# A helical minibinder for a Deinococcus cytochrome c domain-containing protein

The starting design is a 64-residue, three-helix minibinder that rests its first two helices against a cytochrome c domain-containing protein from Deinococcus. All structures and binding outcomes here come from computation, and none has been measured.

Target sequence, possibly one domain of the protein: MKRTLPALALLGSSVALAALATTPVFTKAQADAGAKVYKAQCAACHGTKLNNGGAPKLAGPDFMKKWSAPTLDDFYFIMHTTMPQTKPGSLTEKEALNVLAYILQQNSFKPGTKALTLKALKGYHFKK

Starting design: QSIFQLFDEMVDEMLEIAGGDSEDFRELVYEFAEFVKKPFTKEETEAKMEEMRKKFEEILEKLQ

Co-folded model of the target and the binder:
């Protein structure tokens, strides 16, 4: 009998590999620098655990659910433009990227050897 | 309600409805950020909040 390799199985394998390639990347150095900026500029409102202040949570299952569909570019834009509330827009691009790397690490994303960059943010989400 | 609380509510609603991105909403974010960089009176704040509510309702109508 004729043809029977389901092309879907091959496409499925390719999709799975592409999904793994979209996991956010950042360095430990970025996250460590971001931790210092977070402590100095963010923790007073958002809490030292990112979820234990009076301001909206930046870590945990509710945060991850809320921010899983938007891109990290959407998150970065709101954060960089409007935060900290005491001096909106005062973080440099580098400082804001480093804070974002710290927030990723605090939500169980692991650092690696590649830096988080502004150009990459549109391809990333708060999802694994 | 403070202008910051109003803004946080708008962000939450955008994330629920549109996945968090709209060019019109990004423009609203810029307007909010510029407003809060300077000292503002209670009257100026109330006027800005009403302007923001109207613009946000227009944004939501376009997304439906």
């Amino acid at each position: 009998m004729k043809r029977t390799l389901p092309a879907l199985a091959l496409l499925g394998s390719s999709v799975a590999l592409a999904a793994l390639a979209t996991t956010p990347v950042f360095t430990k150095a970025q996250a460590d620098a971001g931790a210092k900026v977070y402590k100095a500029q963010c923790a007073a409102c958002h809490g030292t655990k990112l979820n234990n202040g009076g301001a909206p949570k930046l870590a945990g299952p509710d945060f991850m659910k809320k921010w899983s569909a938007p891109t990290l570019d959407d998150f970065y834009f709101i954060m960089h433009t409007t935060m900290p509330q005491t001096k909106p827009g005062s973080l440099t691009e580098k400082e804001a990227l480093n804070v974002l790397a710290y927030i990723l690490q605090q939500n169980s994303f692991k650092p690696g050897t590649k830096a988080l960059t502004l150009k990459a943010l549109k391809g990333y989400h708060f999802k694994k | 309600q403070s202008i910051f609380q109003l803004f946080d509510e708008m962000v939450d609603e955008m994330l629920e409805i549109a996945g968090g991105d709209s060019e019109d909403f990004r423009e609203l974010v810029y307007e909010f950020a510029e407003f809060v960089k300077k000292p503002f009176t209670k009257e100026e704040t109330e006027a800005k909040m009403e302007e923001m509510r109207k613009k946000f309702e227009e944004i939501l109508e376009k997304l439906q």

On binder helix 1, F7, V11 and L15 cover a largely nonpolar target surface that includes W67, P70, I78 and T82. Binder F4 meets target Q85, and binder D12 forms a salt bridge with target K66. In the following loop, binder D21 lies near target D74.

On helix 2, binder R26 pairs with target D73 and D74 and leans on target F77. Binder V29, Y30, F32 and A33 spread over target F77, T81 and T82, while binder V36 and K37 reach target P88.

## The loop and the charged contacts around it

What does D21E/Y30R do to the starting design? Binder D21 sits against the like-charged target D74, and binder Y30 lies on target F77 and T81.

Predicted affinity rises, and this variant becomes the current lead, carrying both replacements forward. E21 only grazes target D74, while R30 keeps the contact with target F77. Looser contact between the acids may help, as may a positive charge near an acidic patch, but the two effects cannot be separated.

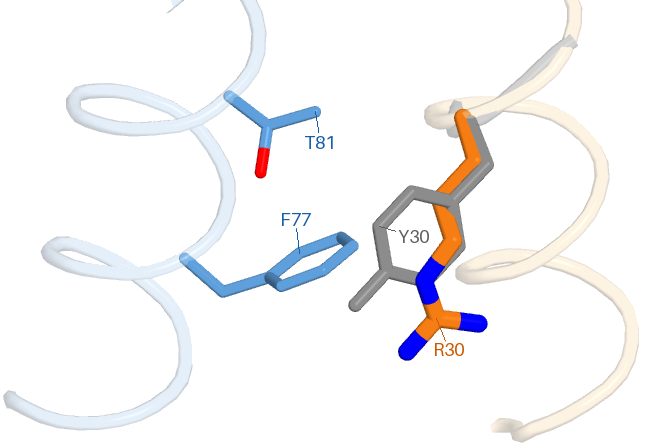
Binder Y30R beside target F77 and T81, with the old side chain in gray, the new one in orange and target residues in blue. Throughout, dashed lines are the polar contacts of just the one model drawn; the discussion ignores those that don't recur across predictions.

How does D12N fare? It takes the charge off the binder aspartate that forms a salt bridge with target K66.

Predicted affinity holds about level, so the current lead stays. N12 makes a hydrogen bond to target K66, which suggests that a neutral polar partner can serve this lysine about as well as an acid.

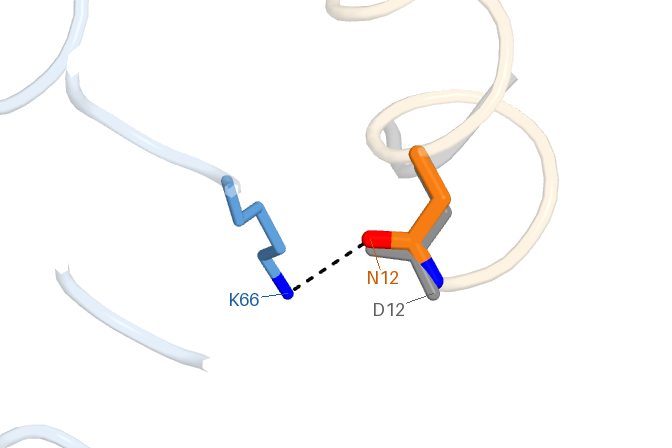
Binder D12N beside target K66.

What follows from G19R? The glycine in the binder's loop just brushes target A69 and P70.

There is no clear predicted gain or loss, and G19 is kept. The arginine finds no lasting partner on the target, so its charge probably has little to act on.

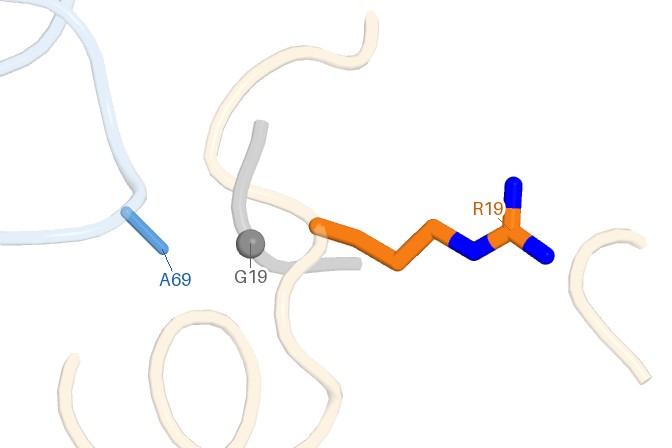
Binder G19R near target A69.

What happens with R26K/K37I? Binder R26 bridges to target D73 and D74 while lying against target F77, and binder K37 rests on target P88.

The predicted loss is large. The binder can no longer be placed on the target with confidence, so no new contacts can be described. Lysine keeps the charge but lacks arginine's broad, flat guanidinium group, which may be needed to engage the neighboring acids. The isoleucine could also be responsible.

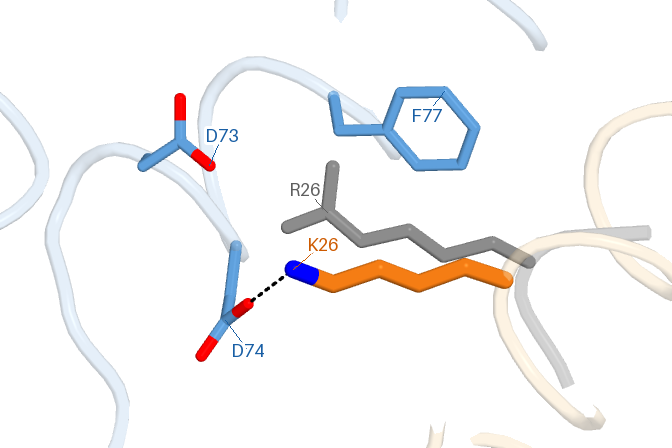
Binder R26K with target D73, D74 and F77.

## The helical faces and the helix behind them

How does R30F compare with the current lead? Binder R30 lies against the ring of target F77.

Predicted affinity falls. F30 loses that contact and only skims target T81. A rigid ring here seems less able to settle against target F77 than the flexible arginine.

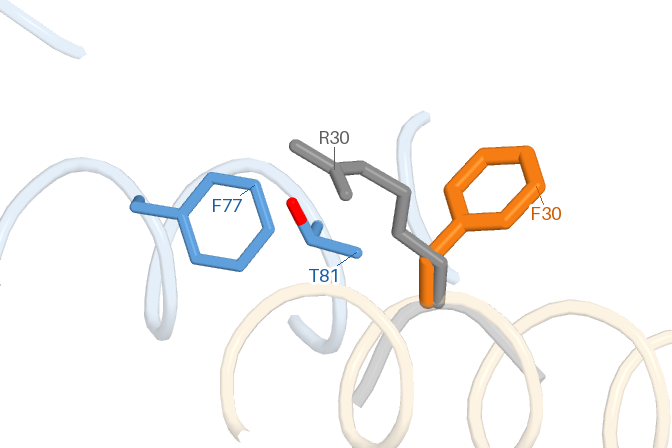
Binder R30F with target F77 and T81.

What is the effect of R30M/F32N? These helix 2 positions of the binder touch target F77 and T82, respectively.

Together they bring a large predicted loss. M30 still reaches target F77, but N32 has no stable target contact. Trading a broad ring for a small polar amide plausibly leaves target T82 less covered, although a cost from the methionine cannot be excluded.

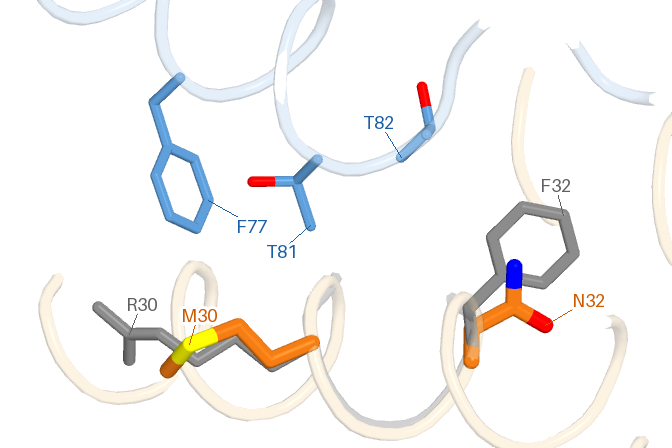
Binder R30M/F32N with target F77, T81 and T82.

How does the binder respond to F4L/D8M in helix 1? Its F4 rests on target Q85, and its D8 makes glancing contact with target P56.

Predicted affinity falls sharply. L4 stays on target Q85, and M8 just reaches target I78. Binder F25 and V29 also come to touch that isoleucine, while binder F7 leaves target T82 and binder L15 leaves target K66. The pattern suggests an unfavorable shift in how the helices sit, which cannot be assigned to either replacement alone.

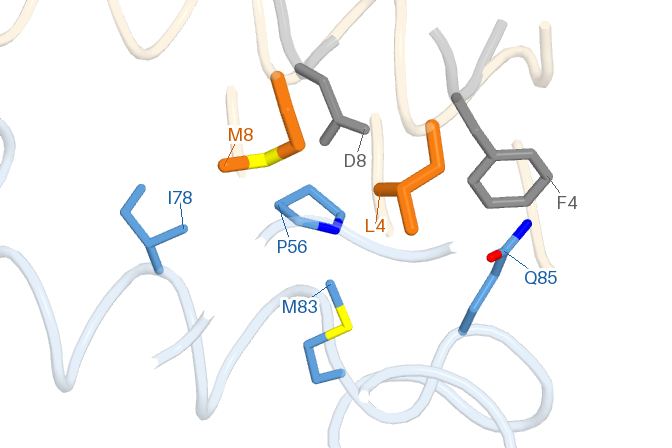
Binder F4L/D8M with target P56, I78, M83 and Q85.

What comes of F56Y? Binder F56 belongs to helix 3 and has no persistent contact with the target.

The result is a predicted loss. Y56 also stays off the target, but binder V11 loses contact with target I78 as binder V29 gains it. The added hydroxyl might alter packing within the binder, though no direct contact explains the result.

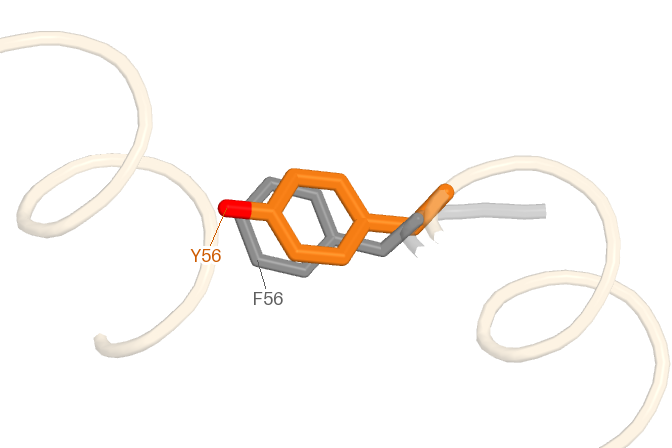
Binder F56Y, with no target residue close enough to be drawn.

## Around target F77 and its neighbors

Does R30K change the prediction? It replaces the binder arginine on target F77 with another long, positive side chain.

Predicted affinity is essentially unchanged, and the current lead keeps R30. K30 also lies on target F77, so the guanidinium group appears dispensable at this position.

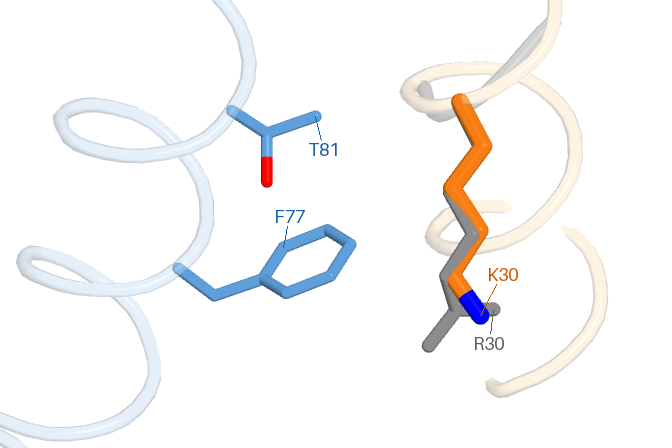
Binder R30K with target F77 and T81.

Where does G19F/R30A leave the design? Binder G19 lightly touches target A69 and P70, and binder R30 covers part of target F77.

This variant shows a predicted loss. F19 reaches target D74 and I78, but A30 makes no lasting contact, and binder V29 parts from target T81. Lost packing along helix 2 may outweigh the new loop contacts, or the bulky ring may itself strain the loop.

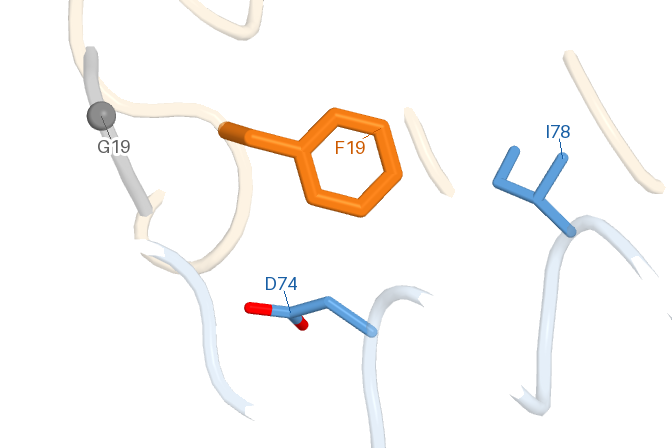
Binder G19F with target D74 and I78, the old binder superimposed on the new pose.

What does F32Y do? It adds a hydroxyl to the binder ring that rests on target T82.

It gives a predicted gain, and Y32 joins the current lead. The tyrosine still lies on target T82. A ring with a polar tip may suit the surroundings of a threonine, but no new hydrogen bond appears, and the contacts alone do not explain the gain.

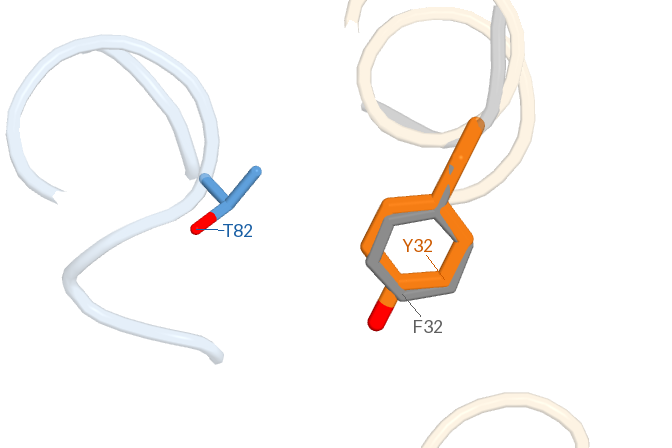
Binder F32Y beside target T82.

How does R26W turn out? Binder R26 combines salt bridges to target D73 and D74 with packing against target F77.

Predicted affinity falls steeply. W26 touches target D74, F77 and I78, but the salt bridges are gone, and binder V29 loses target T81. Aromatic bulk seems a poor substitute for charge pairing here. Taken with R26K/K37I, this suggests that both the charge and the shape of arginine matter.

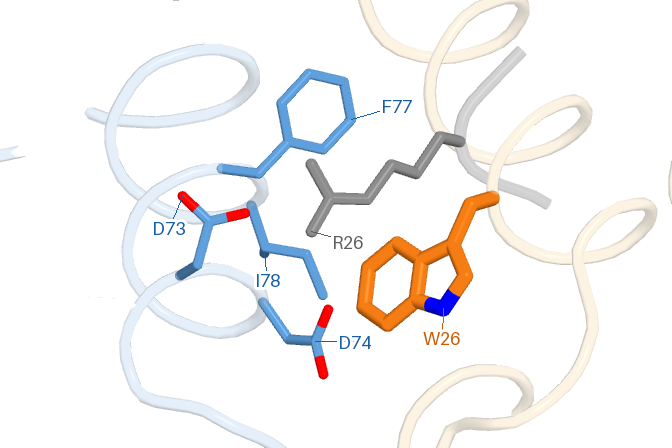
Binder R26W with target D73, D74, F77 and I78.

## The ends of helix 1 and the adjoining loop

What results from F4N/L15E? Binder F4 meets target Q85, while binder L15 nestles against target K66, W67 and P70.

A large predicted loss follows. N4 scarcely reaches target Q85. E15 keeps the leucine's neighbors and even adds a salt bridge to target K66. Stripping water from a carboxylate beside tryptophan and proline probably costs more than that bridge returns, although the asparagine may contribute too.

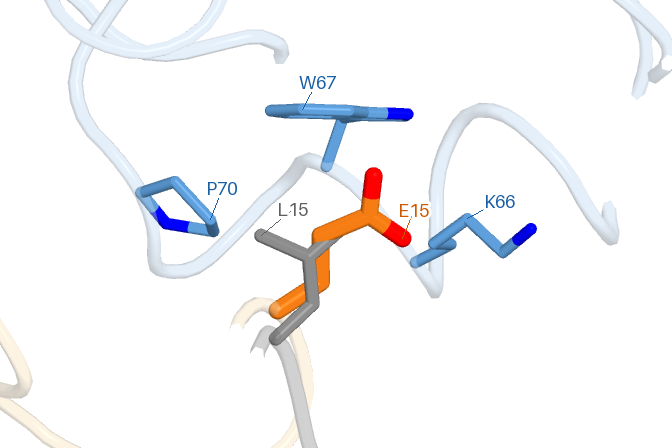
Binder L15E with target K66, W67 and P70.

And what of E21P? Binder E21 holds its negative charge near that of target D74.

Predicted affinity rises, so P21 is carried into the current lead. The proline sits against target D74 with no charge to repel it. Relief of that repulsion is a likely reason, and proline's restricted backbone may also steady the loop.

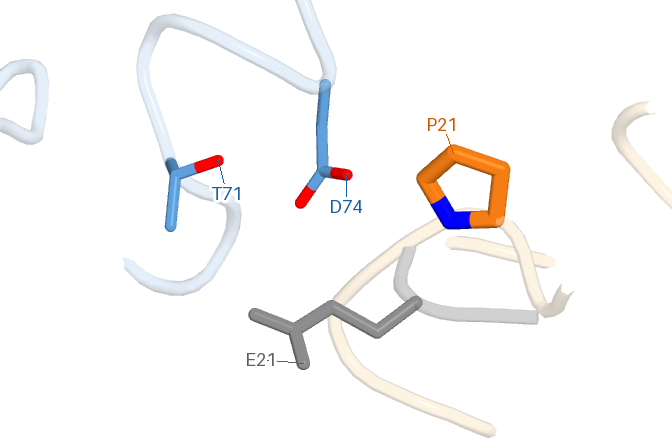
Binder E21P with target T71 and D74.

## The middle of the interface and its rim

How does R30V compare? The long, charged binder side chain on target F77 gives way to a short, branched, nonpolar one.

Predicted affinity stays about the same, and R30 remains. V30 still contacts target F77, though binder V29 loses target I78. Since valine and lysine both match arginine, reaching target F77 seems to matter more here than charge.

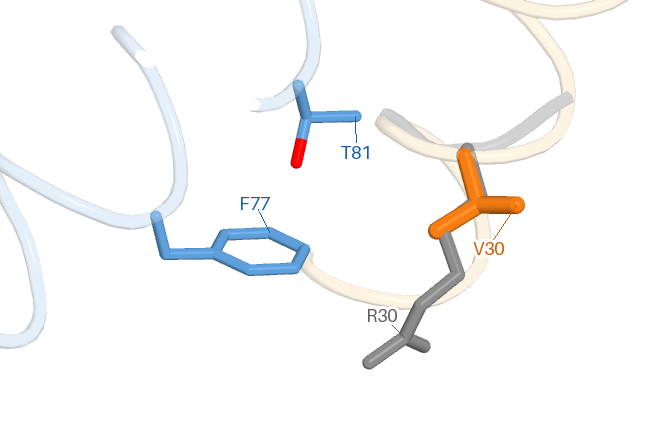
Binder R30V with target F77 and T81.

What does V29L bring? In the current lead, binder V29 sits among target F77, I78 and T81.

Neither a gain nor a loss is predicted, so the valine stays. L29 touches target F77, I78 and T82. Elsewhere, binder F7, P21 and V36 pick up target M83, I78 and P88, respectively. The site apparently has room for leucine, but added contacts need not raise predicted affinity.

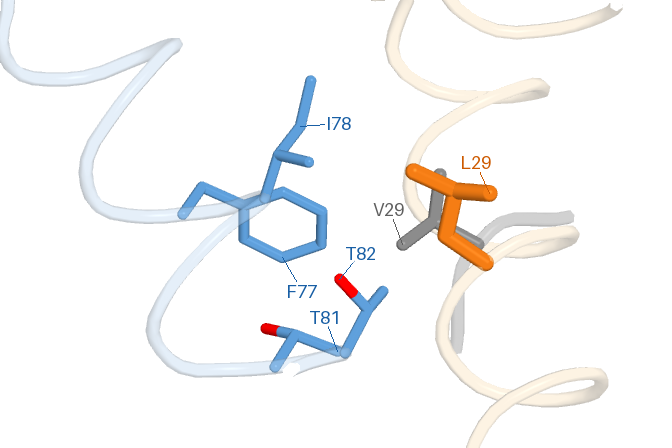
Binder V29L with target F77, I78, T81 and T82.

What happens with R30K/F56M? Binder R30 leans on target F77, while binder F56 has no regular target partner.

The variant is about even with the current lead in predicted affinity and is not adopted. K30 keeps target F77, M56 stays off the target, and contact with target I78 passes from binder V29 to V11. Nonpolar methionine may fit within the binder more easily than tyrosine does.

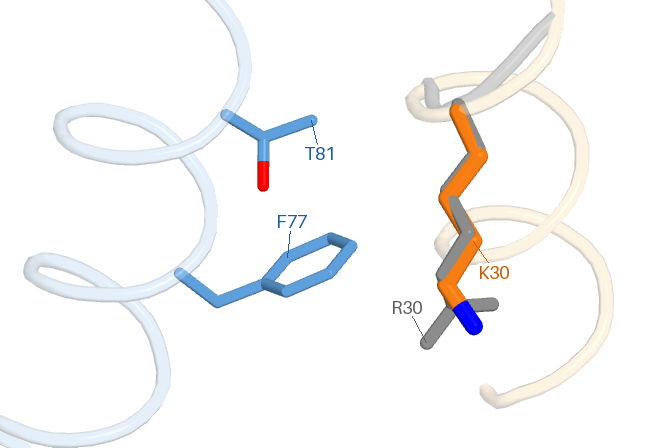
Binder R30K beside target F77 and T81.

How does F4P fare? The binder ring that rests on target Q85, near the start of helix 1, becomes a proline.

Predicted affinity hardly moves, and F4 is retained. P4 still meets target Q85. Binder F7 and V11 gain target I78 as binder V29 loses it, and binder V36 gains target P88. Proline is often tolerated in a helix's first turn, which may apply here. The result casts suspicion on D8M and L15E in the earlier pairs, without clearing leucine or asparagine at binder position 4.

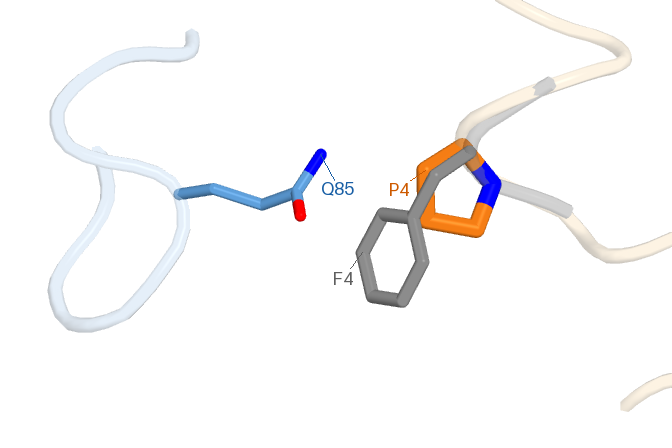
Binder F4P beside target Q85.

## The interface as a whole

The best design of the series carries D21P/Y30R/F32Y. It shows a large predicted gain over the starting design, and its interface is modelled with confidence.

Final design: QSIFQLFDEMVDEMLEIAGGPSEDFRELVREYAEFVKKPFTKEETEAKMEEMRKKFEEILEKLQ

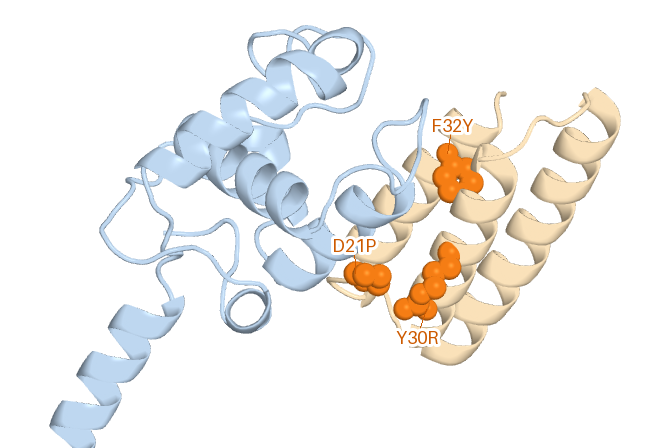
The whole final complex, with the target in pale blue, the binder in pale orange and side chains that differ from the start as orange spheres.

The predictions favor arginine at binder position 26, paired with target D73 and D74, and proline over an acid at nearby binder position 21. They favor an aromatic ring at binder position 32 against target T82, with tyrosine ahead of phenylalanine. Binder position 30 does best with a side chain that reaches target F77, and arginine, lysine and valine serve about equally.

Nonpolar packing comes from binder F7, V11 and L15, of which the first two are never varied, and from valine or leucine at position 29. There is more freedom at the binder's edges, where position 12 accepts aspartate or asparagine opposite target K66, and position 4 accepts phenylalanine or proline.

The predictions argue against tryptophan at binder position 26, phenylalanine at 30 and tyrosine at 56. Less certainly, because the evidence comes from paired replacements, they also disfavor methionine at 8, an acid at 15, lysine at 26, alanine at 30 and a small polar side chain at 32.